# Mutating a minibinder against a FAM69 kinase domain

The target is a FAM69 protein-kinase domain-containing protein from Teleostei.

Target sequence: MSFLQSFPSDEGWPFAKYLGACGRVVAVNYVGEELWSFYNAPWGKRLDLAKQLMDIAEQLTNNDFDFALYLLDVSFDNFAVGPRDGKVIVVDAENVLVADKRLIKQNKPENYDVWYESKFEECDREACLSFSKDILCSRVTVDHNYYAICQNLLSRYATWRGTTGGLLHDPPADIAKDGHLEALLDECANPKKRYGRFQAAKELREYLTQLGNSAR

Starting minibinder: SSDSVLLMVAVEITSPDINEDNLRRLAERLVDVLGGDDDVSVLIFFVPRPDGDSTYLILVLINSDDLSRAEVEEITVDVVRDFFGPDVVVRVLN

Here is the predicted structure of the unmutated complex.
Amino acid sequence: MSFLQSFPSDEGWPFAKYLGACGRVVAVNYVGEELWSFYNAPWGKRLDLAKQLMDIAEQLTNNDFDFALYLLDVSFDNFAVGPRDGKVIVVDAENVLVADKRLIKQNKPENYDVWYESKFEECDREACLSFSKDILCSRVTVDHNYYAICQNLLSRYATWRGTTGGLLHDPPADIAKDGHLEALLDECANPKKRYGRFQAAKELREYLTQLGNSAR
Amino acid sequence: SSDSVLLMVAVEITSPDINEDNLRRLAERLVDVLGGDDDVSVLIFFVPRPDGDSTYLILVLINSDDLSRAEVEEITVDVVRDFFGPDVVVRVLN
Repeated sequence: MSFLQSFPSDEGWPFAKYLGACGRVVAVNYVGEELWSFYNAPWGKRLDLAKQLMDIAEQLTNNDFDFALYLLDVSFDNFAVGPRDGKVIVVDAENVLVADKRLIKQNKPENYDVWYESKFEECDREACLSFSKDILCSRVTVDHNYYAICQNLLSRYATWRGTTGGLLHDPPADIAKDGHLEALLDECANPKKRYGRFQAAKELREYLTQLGNSAR
Repeated sequence: SSDSVLLMVAVEITSPDINEDNLRRLAERLVDVLGGDDDVSVLIFFVPRPDGDSTYLILVLINSDDLSRAEVEEITVDVVRDFFGPDVVVRVLN
């Protein structure tokens, strides 16, 4: 990775303030077909991939190691589908921040225990994200990965290669008719309720699982 | 219909021989060894620690129906030690 000799992304990293609690990716390897290739796949496949993306968001945020792995660059280019079992994997992950939540809890930086809500902002650039590395390195409970995946990959706000609409575009009429899926995606991307993205992401994961079981 | 599970394995390493090229080659070797019948992604992070030594965190993300977390940990540690030799300091994270 070329940034090891020059780390322009190191500017703005709060390493001195949160030493030991935060890190950045320096090497990645993967195998698989780009996620964008599935943008127009049959609904059942797109549904399965969306469920897997939300599961990845959960596991990167909450895991047995008490680390969070925050995706700072989320687009259809940052994920692939494994050729052997059709499972989503993280690829091209040069912009991933690791935060050691055990150390954050030990060091107790200001507001470490205050939940952080990522701010939805429409922007002119495709796949843009609003975040603060300072906050990601210093708070235990952060909705960033749900925000990033819902905004840039799943919801109607997602835009990539000139196309608007996320992976779950054009759902079958029987799923679309009551507006429930759209409401969960909208709340996950741009919540109206305080801390609503956390609950919406949980409900969305559950709902996608339910839909997948019914679809067979 | 496989009931594969996403396993996450984390290993910290320190070695005097670490550089960008051997971290990339390490990630490639781990994918080669672990990615037989299973899809795997390997991420390596620089995590500066307060005690002055640079720590690299290796994260293995693998979808498997026949490997346990402990087996993936053992393989990862073995590959790291084979790759960097006896001077590498390796710590598996829970």

Every structure and change in binding described here comes from computation, not experiment.

## Leucine in place of Phe46

Binder Phe46, on the second strand, rests against target Arg24 and pairs backbones with it. The predicted consequence for complex formation is a gain. Leu46 lies against target Val26 instead, and a smaller aliphatic side chain may suit that strand better. This variant becomes the parent, the design on which further mutations are made.

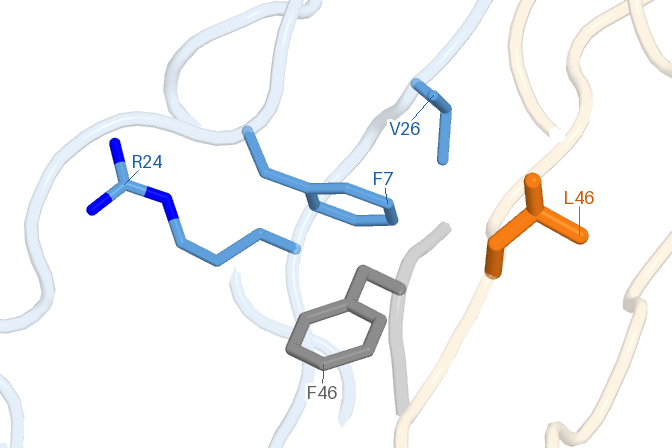
Leucine in place of Phe46 near target Arg24 and Val26, with the old side chain gray, the new one orange and target residues blue. In every panel, a dashed line is a polar contact in that particular model; only those that persist from model to model count as bonds in the text.

## Isoleucine in place of Val31, aspartate in place of Val40

Binder Val31, on the first helix, touches target Asn29, while loop residue Val40 only grazes target Asn29, Tyr30 and Val31. Against the parent, the predicted advantage goes to the variant. The longer Ile31 covers target Ala27 through Asn29, and Asp40 forms a backbone hydrogen bond to target Asn29 and a salt bridge with target Arg84. Either mutation could be responsible, and both are kept.

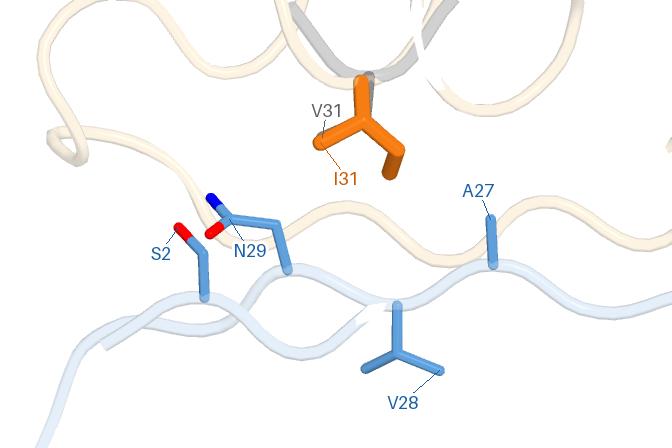
Isoleucine in place of Val31, beside target Ala27, Val28 and Asn29.

## Leucine in place of Ser4, tyrosine in place of Arg24

Binder Ser4, in the opening loop, hydrogen-bonds to target Gln59, and helical Arg24 leans on target Ser6. After these mutations, predicted affinity is lower, so the parent stays. Tyr24 spreads across target Phe7 through Ser9, but binder Leu4 meets target Gln59 without a hydrogen bond. Broader contact apparently cannot make up for what is lost.

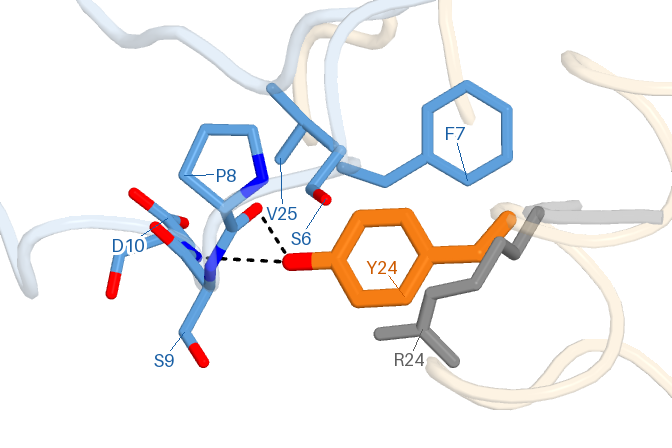
Tyrosine in place of Arg24, along target Ser6 through Asp10.

## Arginine in place of Leu6, glutamine in place of Arg24, methionine in place of Leu57, glutamate in place of Asn63

Binder Leu6 touches target Ile89 and Gln59, Arg24 meets target Ser6, Leu57 meets target Phe67, and Asn63 hydrogen-bonds to the backbone of target Lys87. The predicted consequence is a large loss, and the set is dropped. Arg6 brings charge against hydrophobic target Ile56, while Glu63 approaches the like-charged target Asp85. Both are plausible penalties, though neither is isolated.

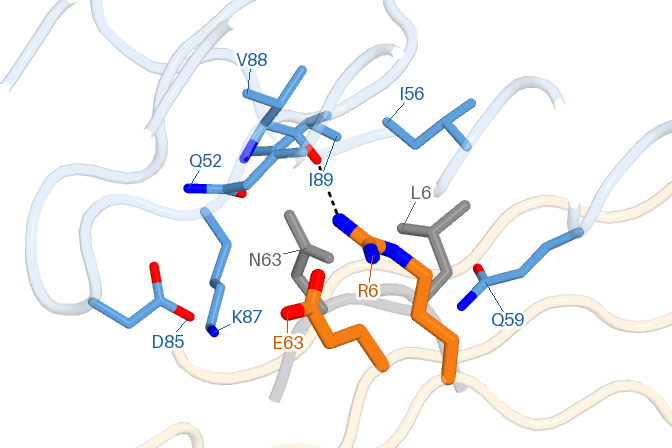
Arginine in place of Leu6 and glutamate in place of Asn63, near target Ile56, Asp85 and Lys87.

## Proline in place of Val5 and of Asn63

In the binder's loops, Val5 contacts target Gln52, Asp55 and Ile56, and Asn63 contacts target Lys87 and Ile89. The variant has the predicted edge and becomes the parent. Pro5 sits on target Asp55, Ile56 and Gln59, while Pro63 makes no lasting contact. Proline restricts the backbone, so stiffer loops may contribute.

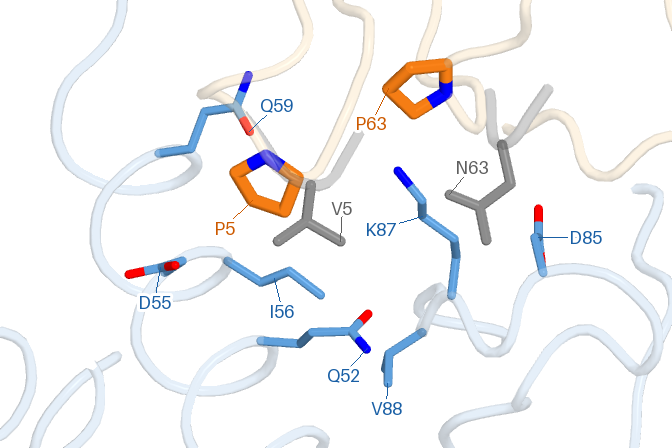
Prolines in place of Val5 and Asn63, near target Ile56, Gln59 and Lys87.

## Phenylalanine in place of Met8, valine in place of Asn19, threonine in place of Ser41, methionine in place of Leu43

Binder Met8 lies on target Gln59, Asn63, Phe65 and Leu69, and Asn19 has no stable partner. Binder Ser41 touches target Tyr30 and Ile89 and hydrogen-bonds to target Val31, while Leu43 meets target Val28, Ile89, Val90 and Ala93. Modelled affinity falls, and the parent stands. Phe8 finds no new partners, Thr41 loses the hydrogen bond, and Met43 covers less surface, any of which might matter.

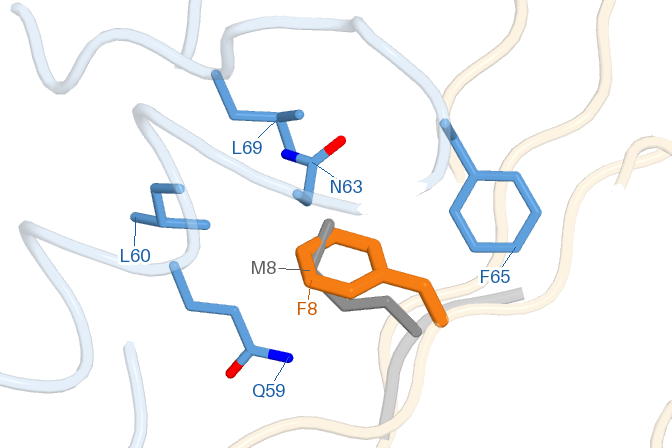
Phenylalanine in place of Met8, among target Gln59, Asn63, Phe65 and Leu69.

## Lysine in place of Leu6, glutamine in place of Arg24

Binder Leu6 rests on target Ile56, and Arg24 touches target Leu4 and hydrogen-bonds to target Ser6. The predicted result is a large loss, so neither is kept. The binder shifts, Lys6 leaves target Ile56, and Gln24 scarcely reaches target Ser6. Both large losses so far combine a positive charge at position 6 with Gln24, leaving the cause unresolved.

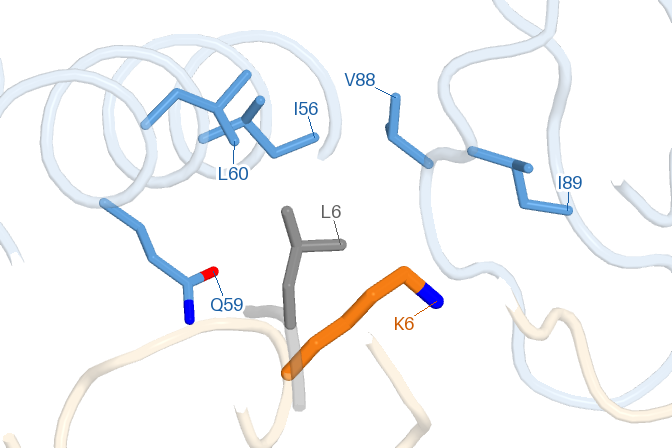
Lysine in place of Leu6, near target Ile56, Gln59 and Ile89.

## Asparagine in place of Leu43, lysine in place of Arg49

Binder Leu43 occupies the hydrophobic patch around target Val28 and Ile89, while Arg49 brushes target Pro14 and Asp100. The predicted comparison is a tie, and the parent remains. Lys49 has no regular contact, and Asn43 hydrogen-bonds to the backbone of target Val90, perhaps offsetting the lost packing.

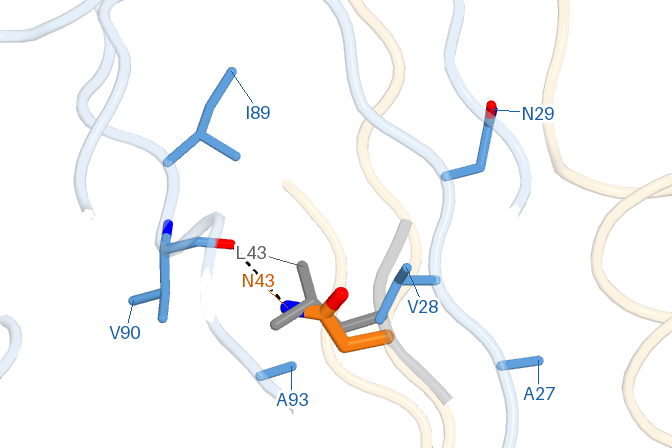
Asparagine in place of Leu43, near target Val28, Ile89 and Val90.

## Leucine in place of Asp38, phenylalanine in place of Leu43

Binder loop residue Asp38 skims target Asn29 and Val31, and Leu43 fills the same hydrophobic patch. With these mutations, expected affinity is lower, and both are discarded. Phe43 keeps leucine's partners and adds target Val91, so contacts alone do not explain the loss. The ring may fit awkwardly, or Leu38, with no partner, may be unfavorably exposed.

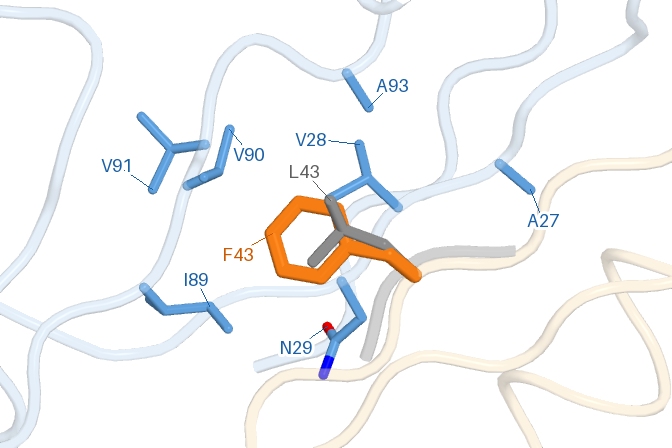
Phenylalanine in place of Leu43, among target Val28, Ile89, Val90 and Val91.

## Methionine in place of Leu43

Here binder Leu43, which contacts target Val28, Ile89, Val90 and Ala93, changes alone. The prediction shows essentially no difference, so leucine stays. Flexible Met43 retains all these partners except Ile89. This suggests that methionine alone did not cause the loss in the earlier variant containing it.

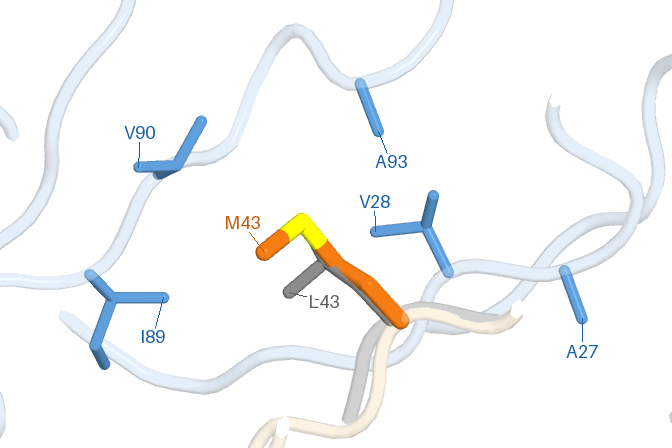
Methionine in place of Leu43, near target Val28, Val90 and Ala93.

## Lysine in place of Leu23, phenylalanine in place of Glu28, Leu46 and Tyr56

On the binder's first helix, Leu23 grazes target Trp13 and Glu28 touches target Leu4. On its strands, Leu46 pairs with target Val25 and Tyr56 meets target Phe67. The predicted advantage lies with the parent, which is retained. The binder moves, Phe46 loses the backbone pairing, and Phe56 loses target Phe67. This agrees with the earlier preference for leucine at 46, without isolating it.

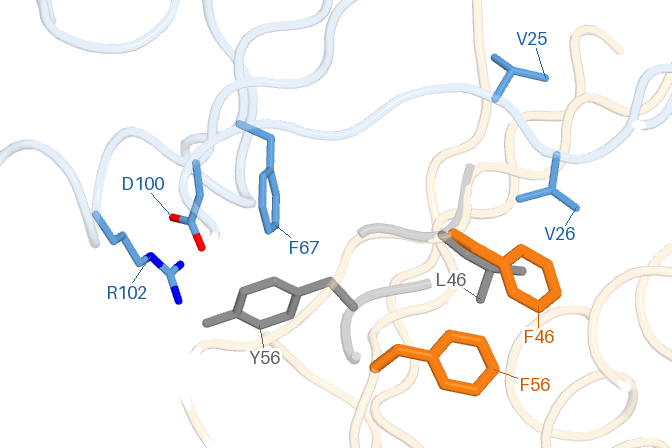
Phenylalanines in place of Leu46 and Tyr56, near target Val25, Val26 and Phe67.

## Isoleucine in place of Glu28 and Arg49, leucine in place of Val42, methionine in place of Val60

Binder Glu28 contacts target Leu4, and Val42 pairs backbones with target Asn29. Binder Arg49 and Val60 lightly touch the target, near Asp100 and Leu69 respectively. Computed affinity drops, and the set is rejected. Ile28 and Leu42 preserve their contacts, but the binder repositions. Replacing two strand-favoring valines may unsettle its sheet.

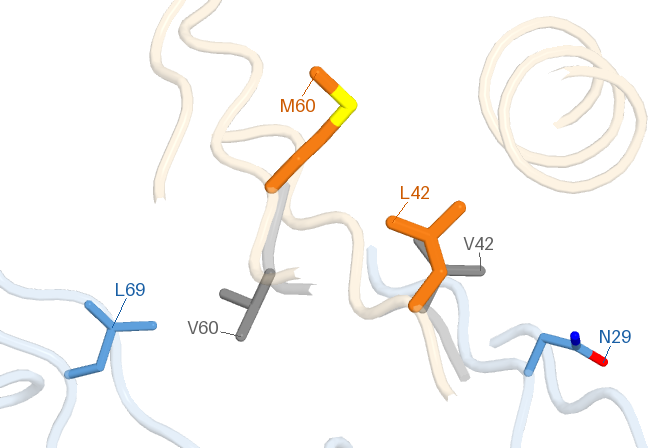
Leucine in place of Val42 and methionine in place of Val60, near target Asn29 and Leu69.

## Leucine in place of Ala27

Binder Ala27, on the first helix, hardly reaches target Leu4 and Ala27. Predicted complex formation is about unchanged, and the parent holds. Leu27 settles against target Ala27, but the binder shifts, and its Leu6 and Met8 lose target Ile56 and Leu69 respectively. Gains and losses seem to cancel.

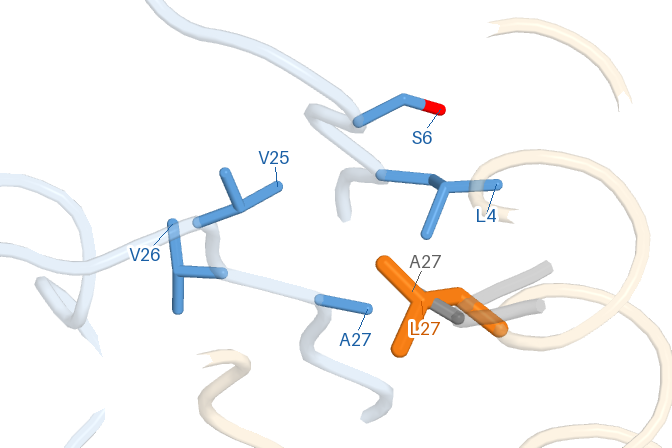
Leucine in place of Ala27, near target Leu4, Val25 and Ala27.

## Leucine in place of Arg24, lysine in place of Ala27

Binder Arg24 contacts target Leu4 and Ser6, and nearby Ala27 faces target Leu4 and Ala27. The prediction strongly favors the parent, which stays. The variant cannot be placed reliably, so its contacts are unknown. Losing arginine's hydrogen bond or pointing lysine at a nonpolar surface could each be costly.

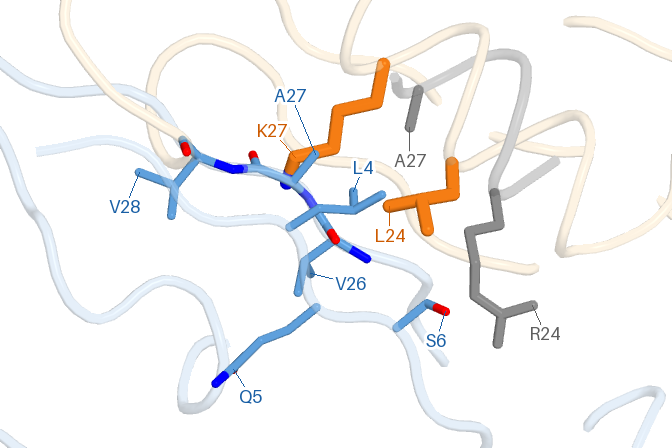
Leucine in place of Arg24 and lysine in place of Ala27, overlaid on the parent's pose near target Leu4, Ser6 and Ala27.

## Alanine in place of Ser4, threonine in place of Asp40

Binder Ser4 now only brushes target Gln59, and Asp40 makes a backbone hydrogen bond to target Asn29. Predicted affinity is about the same, so neither mutation is adopted. Both contacts persist, probably because a backbone bond needs no particular side chain and position 4 is peripheral.

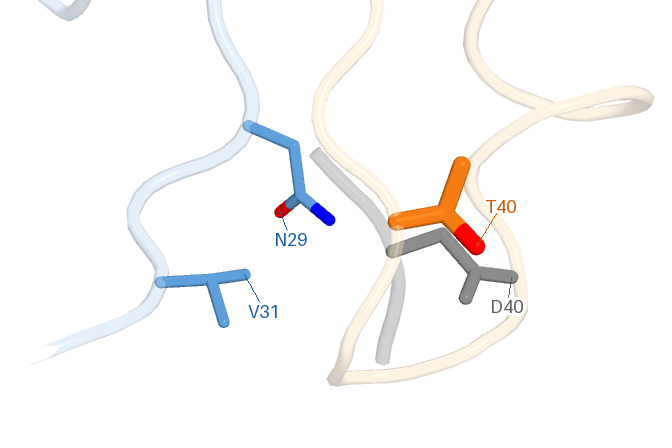
Threonine in place of Asp40, beside target Asn29 and Val31.

## Aspartate in place of Ser4, lysine in place of Leu7, leucine in place of Ala27, valine in place of Leu57

Binder Ser4 and Ala27 make only glancing contacts, and strand residues Leu7 and Leu57 have no consistent ones. The predicted consequence is a gain, and all four carry forward. In a shifted pose, Asp4 meets target Gln59, Leu27 meets target Ala27, and Val57 meets target Phe67, while Lys7 remains unengaged. Because Leu27 alone was neutral, the benefit probably needs at least one of the others.

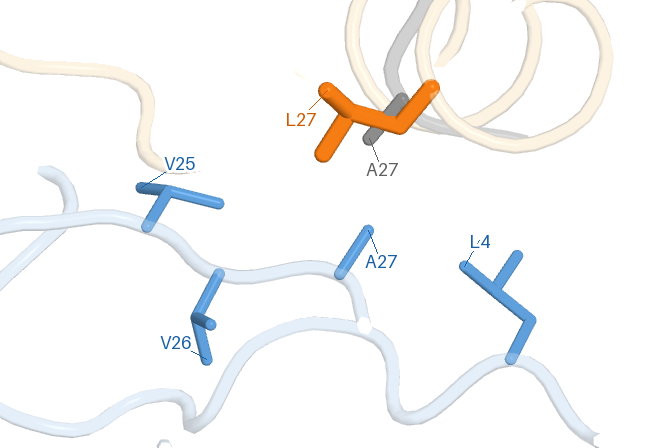
Leucine in place of Ala27, beside target Val25, Val26 and Ala27.

## Isoleucine in place of Glu20, lysine in place of Glu28

On the binder's first helix, Glu20 rests on target Trp13 and Glu28 on target Leu4. Variant and parent tie in predicted binding, and the parent stays. Ile20 keeps its contact while Lys28 loses its own, suggesting tolerant positions or offsetting effects.

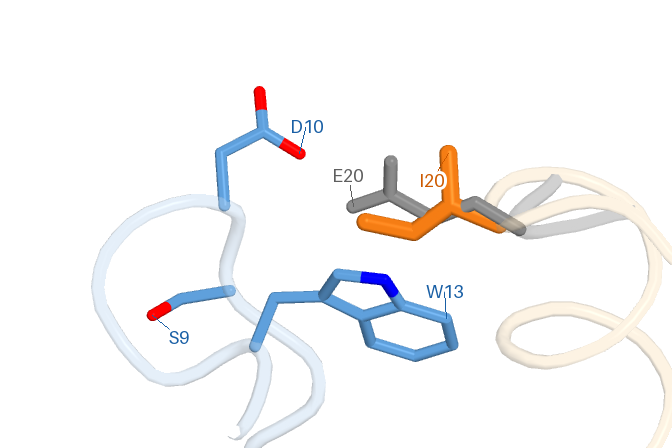
Isoleucine in place of Glu20, near target Ser9, Asp10 and Trp13.

## What the predictions favor

The best design carries Asp4, Pro5, Lys7, Leu27, Ile31, Asp40, Leu46, Val57 and Pro63. Its interface is modelled confidently, and its predicted binding is far better than the starting design's.

Final sequence: SSDDPLKMVAVEITSPDINEDNLRRLLERLIDVLGGDDDDSVLIFLVPRPDGDSTYVILVLIPSDDLSRAEVEEITVDVVRDFFGPDVVVRVLN

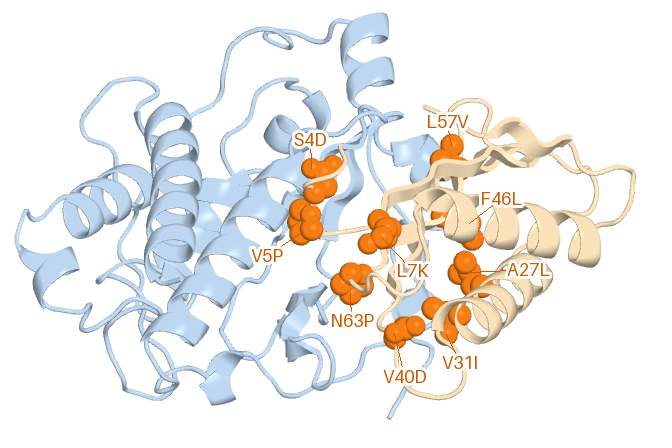
The final complex, with the target pale blue, the binder pale orange and side chains that differ from the start as orange spheres.

The predictions favor a binder strand whose Val42, Ile44 and Leu46 pair backbones with target Asn29, Ala27 and Val25. Leucine is preferred to phenylalanine at 46, the only gain traced to a single mutation. Binder Phe45, never varied, sits among target Val26, Leu69, Ala93, Val96 and Val98, whereas position 43 accepts leucine, methionine and apparently asparagine.

Moderately sized hydrophobic side chains surround this strand. Binder Leu27 and Ile31 cover target Ala27, Met8 meets target Phe65, and Val57 and Leu59 meet target Phe67. At the edges, the favored design has prolines at 5 and 63, a hydrogen bond from Ser41 to target Val31, and acidic loop residues facing target Arg84 and Lys87, although Asp40 appears replaceable.

The predictions argue against positive charge at binder positions 6 and 27, glutamate at 63, and replacing Arg24, though each was tried only alongside other mutations. Added bulk is no dependable route either, since every variant introducing an aromatic residue is predicted to bind less well than its parent.